User: The target is a MalT-like TPR region domain-containing protein from Mycobacterium.

Target sequence: MAERLLTRSDALLDGTDLPAATADRLAVRRRWVGAELAMASGDGTTAVSRAQEAVDLAQAMTGASARHRIKSDVVLAAALCSSGAVKRARDVAQQALEATEPLGLRPLRWALACLLIDTGSITVEAQGLRELIEIRDICAGEVQRAGGIWRTA

Starting minibinder: SIITKSFQKSNSAAIEMAEFIIKNYPEIEDIIKEGDEEKVYQLLKKVYKEDPEEVKKLIKEDPDIEEEDLNEKNIIIILLLFVFSYLVIQPMLS

Expert: All structures and binding outcomes here are computed, not measured.

User: With valine in place of the binder's Ile3, does it attach better?

Expert: No, it is predicted to attach about as before. In the binder's first helix, isoleucine touches the target's Ala78 and Cys81. The shorter valine keeps Ala78 and trades Cys81 for Leu115. The starting design stays.

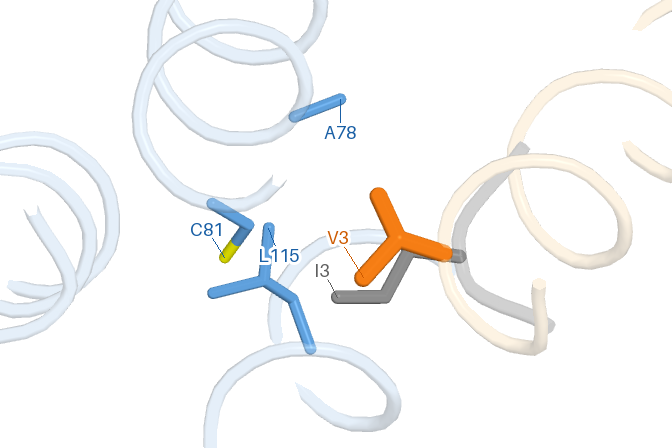
Valine (orange) in place of Ile3 (gray), with target residues Ala78, Cys81 and Leu115 in blue. In every panel, a dashed line is a polar contact in that particular model; the text goes by what most predictions agree on, which may be fewer bonds.

User: Briefly, what does leucine in place of the binder's Ser10 do to binding?

Expert: It improves predicted binding. Serine, in the first helix, meets only the target's Pro107, while leucine also reaches Leu108 and Ala111. Covering this nonpolar patch probably outweighs the lost hydrogen bond between binder Asn11 and target Lys71. The swap is kept.

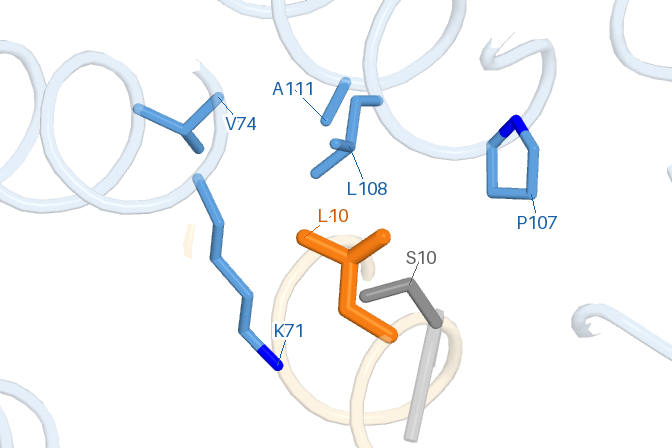
Leucine in place of Ser10, with target Pro107, Leu108 and Ala111.

User: How does glutamine in place of the binder's Leu81 compare with the best design so far?

Expert: It falls short in predicted affinity. Leucine, in the fifth helix, lies against target Arg29 and Arg30. Glutamine loses Arg30 and hydrogen-bonds to target Ser9, which may not repay the cost of burying a polar group. Leucine stays.

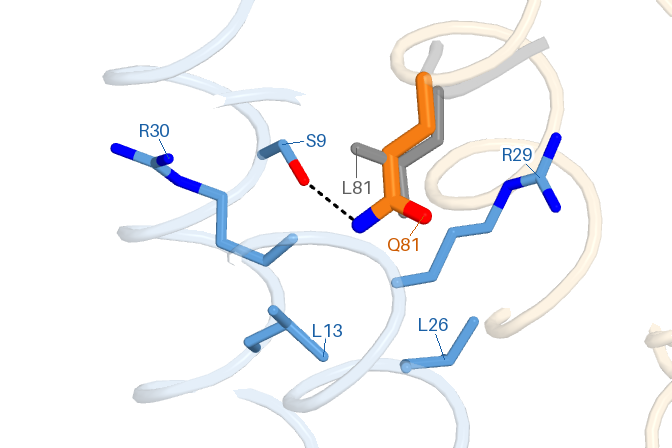
Glutamine in place of Leu81, with target Ser9, Arg29 and Arg30.

User: Describe the change in affinity with proline in place of the binder's Leu10.

Expert: Predicted affinity falls, so leucine remains. Proline gives up target Pro107, Leu108 and Ala111 and finds no lasting partner, while binder Ile2 and Ser6 also lose contacts. Lacking a backbone amide hydrogen, it may disturb the helix too.

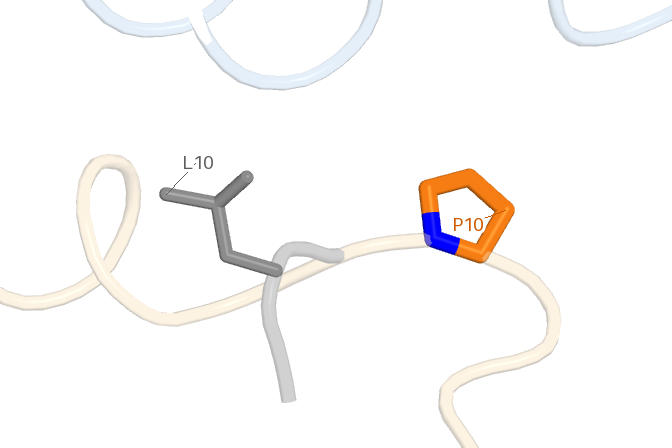
Proline in place of Leu10, with the old binder laid onto the new pose.

User: Would isoleucine in place of the binder's Ser6 improve on the best design so far?

Expert: Yes, it is a predicted improvement, and it is carried forward. This first-helix serine touches target Trp110 and Ala111. Isoleucine adds Cys114 and Leu115, probably burying more hydrophobic surface. Binder Asn11 also gains a hydrogen bond to target Glu36.

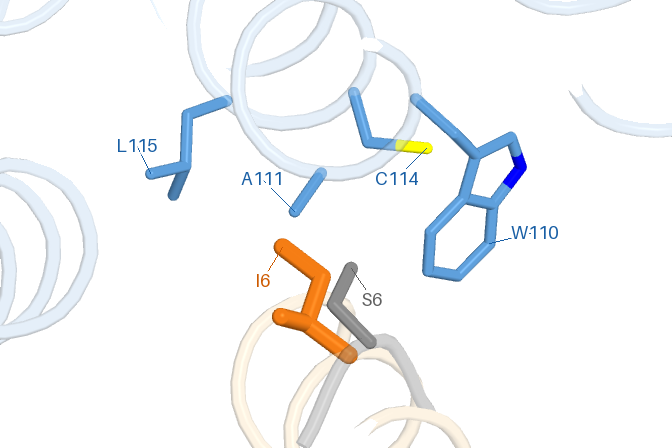
Isoleucine in place of Ser6, with target Trp110, Ala111, Cys114 and Leu115.

User: Is binding gained or reduced with tyrosine in place of the binder's Asn11?

Expert: Reduced, in the prediction. Tyrosine keeps the hydrogen bond to target Glu36 and presses against it and Lys71. However, binder Phe7, a helical turn away, loses target Val75 and Ala78, suggesting that the bulky ring unsettles its neighbour. Asparagine stays.

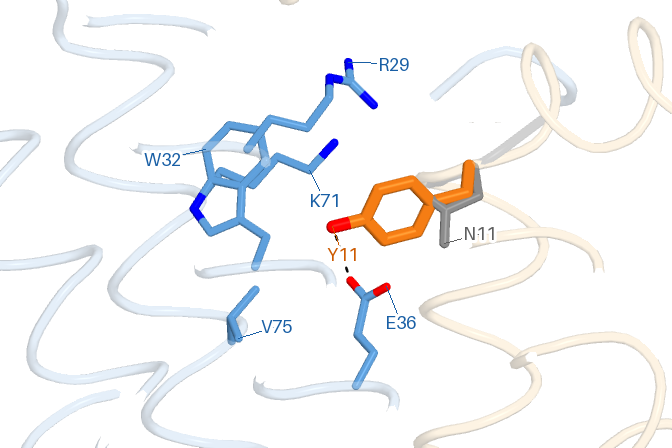
Tyrosine in place of Asn11, with target Glu36, Lys71 and Val75.

User: Does the binder attach better with isoleucine in place of its Asn74?

Expert: No, modelled binding is about as before, so the swap is dropped. Asparagine, in the fifth helix, only grazes target Leu18 and Thr22. Isoleucine settles against both, but binder Asp69 loses its packing with Thr22, perhaps cancelling the benefit.

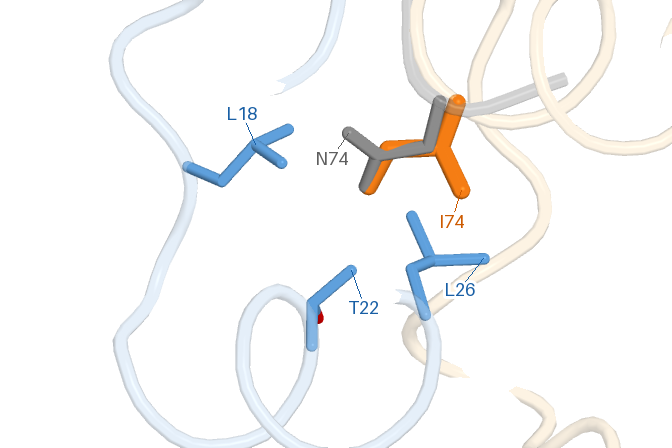
Isoleucine in place of Asn74, with target Leu18 and Thr22.

User: In short, how does isoleucine in place of the binder's Tyr41 affect binding?

Expert: Essentially no effect is predicted. Either side chain rests against target Arg8 from the third helix. Binder Leu80 gains contact with target Ser9, while binder Glu37 loses its salt bridge to Arg8, possibly an even trade. Tyrosine stays.

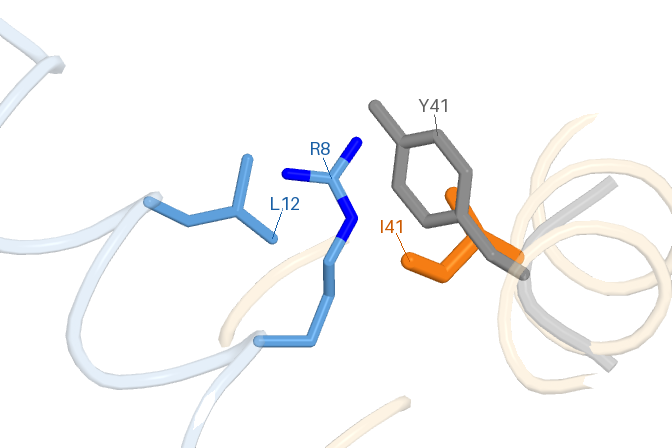
Isoleucine in place of Tyr41, with target Arg8 and Leu12.

User: How does aspartate in place of the binder's Glu37 measure up?

Expert: It closely matches the best design so far in predicted affinity and is not kept. The shorter acid retains target Arg4 and the Arg8 salt bridge, but no longer lies along Leu5 and Arg8. That packing seems dispensable.

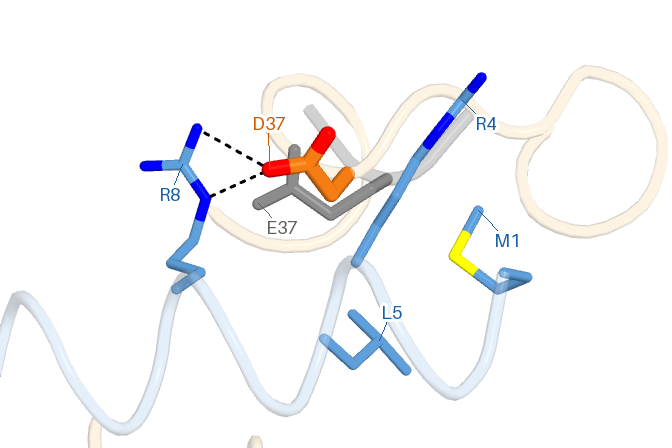
Aspartate in place of Glu37, with target Arg4, Leu5 and Arg8.

User: What happens to affinity with glycine in place of the binder's Lys73?

Expert: Predicted affinity holds steady. Lysine leans on target Thr16 from the fifth helix, whereas glycine hardly reaches it, so this contact probably contributes little. Lysine remains.

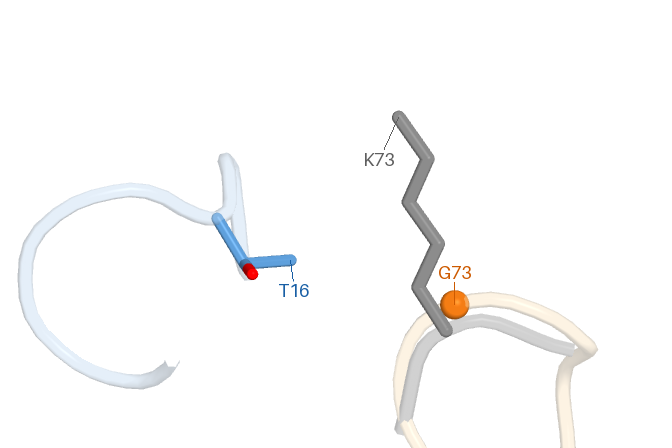
Glycine in place of Lys73, with target Thr16.

User: Would lysine in place of the binder's Ile2 be an improvement?

Expert: No, the prediction is a sideways move. Isoleucine touches target Cys114 and Asp118. Lysine gives up Cys114 and forms a salt bridge with Asp118, apparently exchanging nonpolar contact for a charge pair of similar worth. Isoleucine stays.

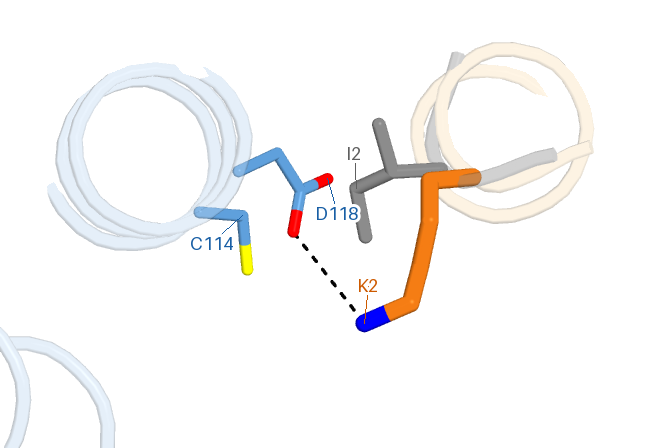
Lysine in place of Ile2, with target Cys114 and Asp118.

User: Is binding gained or reduced with lysine in place of the binder's Tyr41?

Expert: Neither; computed binding is about unchanged, and tyrosine remains. Lysine loses tyrosine's contact with target Arg8 and only brushes Leu12. Binder Glu38 also loses its salt bridge to Arg8. As with isoleucine here, the ring appears unnecessary.

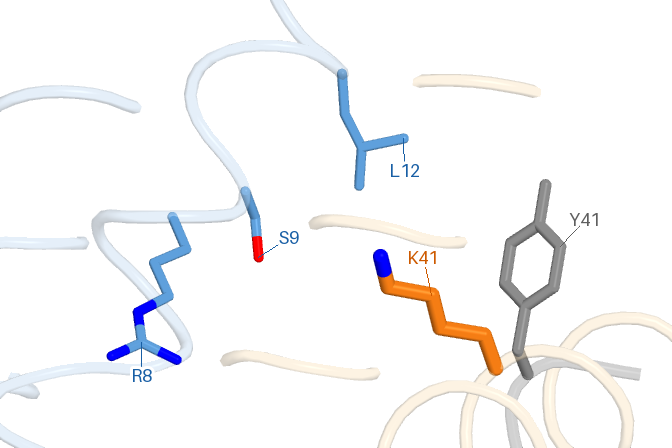
Lysine in place of Tyr41, with target Arg8 and Leu12.

User: With phenylalanine in place of its Ile3, does the binder attach better?

Expert: No, it is expected to attach less well. The ring meets target Met39 instead of Ala78. Since valine is tolerated, the space beside Ala78 may suit only compact side chains. The swap is dropped.

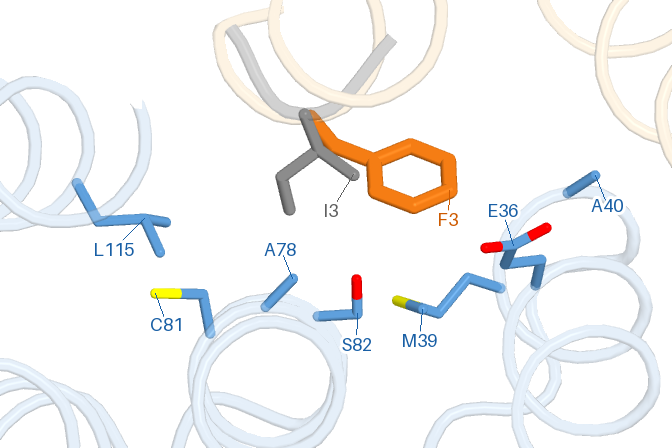
Phenylalanine in place of Ile3, with target Met39 and Ala78.

User: Briefly, what about aspartate in place of the binder's Pro63?

Expert: It has no real effect on predicted binding. This loop proline touches target Arg67 and Arg151, with a backbone hydrogen bond to Arg67. Aspartate instead forms salt bridges with target Arg25 and Arg29. The pose shifts, and binder Ile6 loses target Trp110 and Cys114, which may offset the gain. Proline stays.

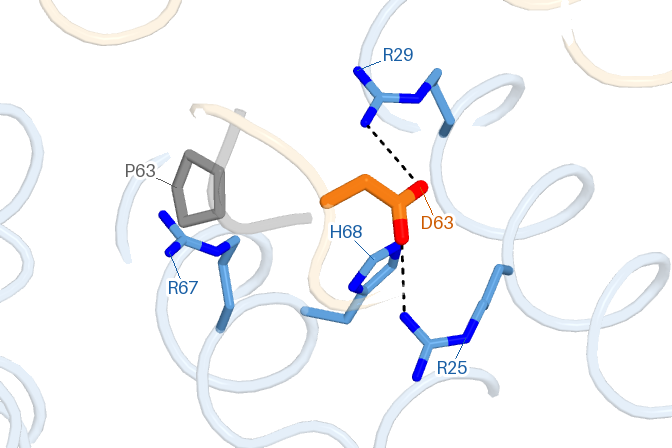
Aspartate in place of Pro63, with target Arg25, Arg29 and Arg67, and the old binder laid onto the new pose.

User: How does valine in place of Ile3 compare now that the binder carries Ile6 and Leu10?

Expert: Its predicted affinity again closely matches the best design so far. Both side chains touch target Ala78, so isoleucine's extra carbon seems to add little. Valine is not adopted.

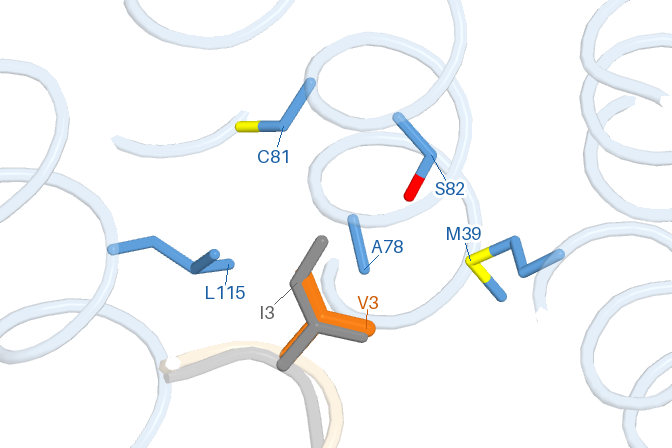
Valine in place of Ile3, with target Ala78, Cys81 and Leu115.

User: Describe how affinity responds to serine in place of the binder's Glu37.

Expert: Predicted affinity stays level. Serine keeps target Arg4 and Leu5 but loses Arg8, salt bridge included. Together with the aspartate design, this suggests that neither length nor charge is crucial at this third-helix position. Glutamate remains.

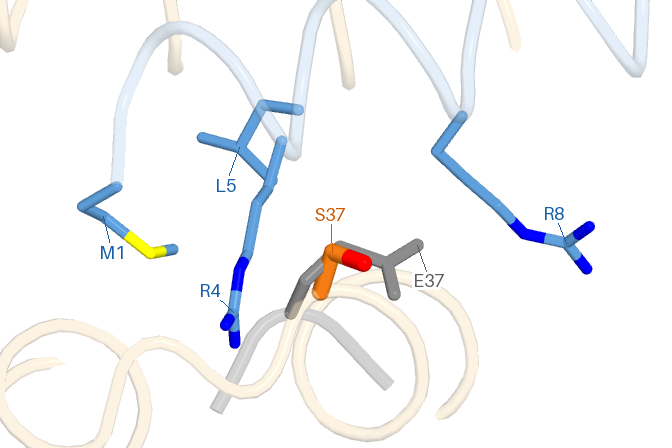
Serine in place of Glu37, with target Arg4, Leu5 and Arg8.

User: Would alanine in place of the binder's Phe84 improve on the best design so far?

Expert: Yes, predicted binding improves, and the swap is kept. Phenylalanine touches target Ala2, Leu6, Val33 and Leu37. Alanine gives up Val33 and Leu37 but adds Leu5. Along the same fifth helix, binder Asn74, Ile78 and Leu80 gain contact with target Thr22, Leu26 and Leu5 respectively, so removing the ring may let the helix sit more snugly.

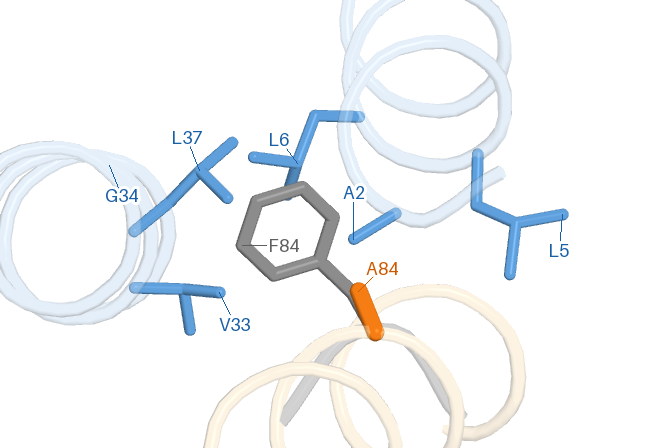
Alanine in place of Phe84, with target Ala2, Leu5, Leu6, Val33 and Leu37.

User: Which design ranks best overall?

Expert: The one combining Ile6, Leu10 and Ala84. It is predicted to bind far better than the start, with a confidently modelled interface.

Its sequence: SIITKIFQKLNSAAIEMAEFIIKNYPEIEDIIKEGDEEKVYQLLKKVYKEDPEEVKKLIKEDPDIEEEDLNEKNIIIILLLFVASYLVIQPMLS

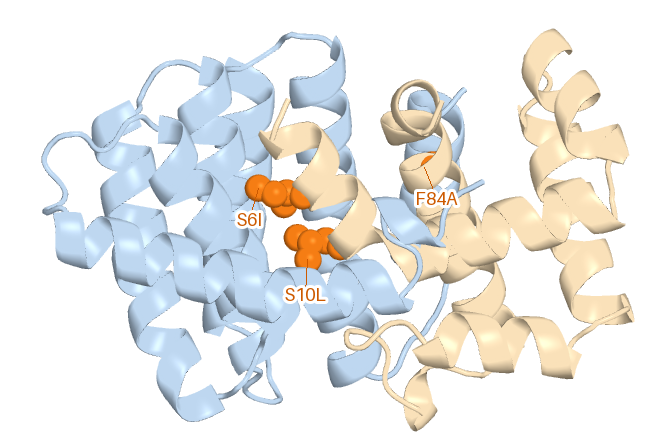
The whole complex, with the target pale blue, the binder pale orange and the changed side chains as orange spheres.

User: What does this target want from a binder?

Expert: The predictions favor aliphatic side chains on the binder's first helix: isoleucine at 6 and leucine at 10 against the target's Pro107 to Leu115 stretch, and isoleucine or valine at 3 beside target Ala78. On the fifth helix, they favor leucine at 81 and a small alanine at 84.

In the best model, binder Phe7 also covers target Val75 and Ala78, and binder Asn11 hydrogen-bonds to target Glu36. The binder's Asp62, Asp64, Glu68 and Asp69 face the target's basic Arg25, Arg29 and Lys71, though no swap tests these acids or Phe7. Binder positions 2, 37, 41, 63, 73 and 74 tolerate the swaps tried without benefiting, even from new salt bridges.

The predictions argue against proline at binder position 10, polar glutamine at 81, and bulky aromatic rings at 3, 11 and 84.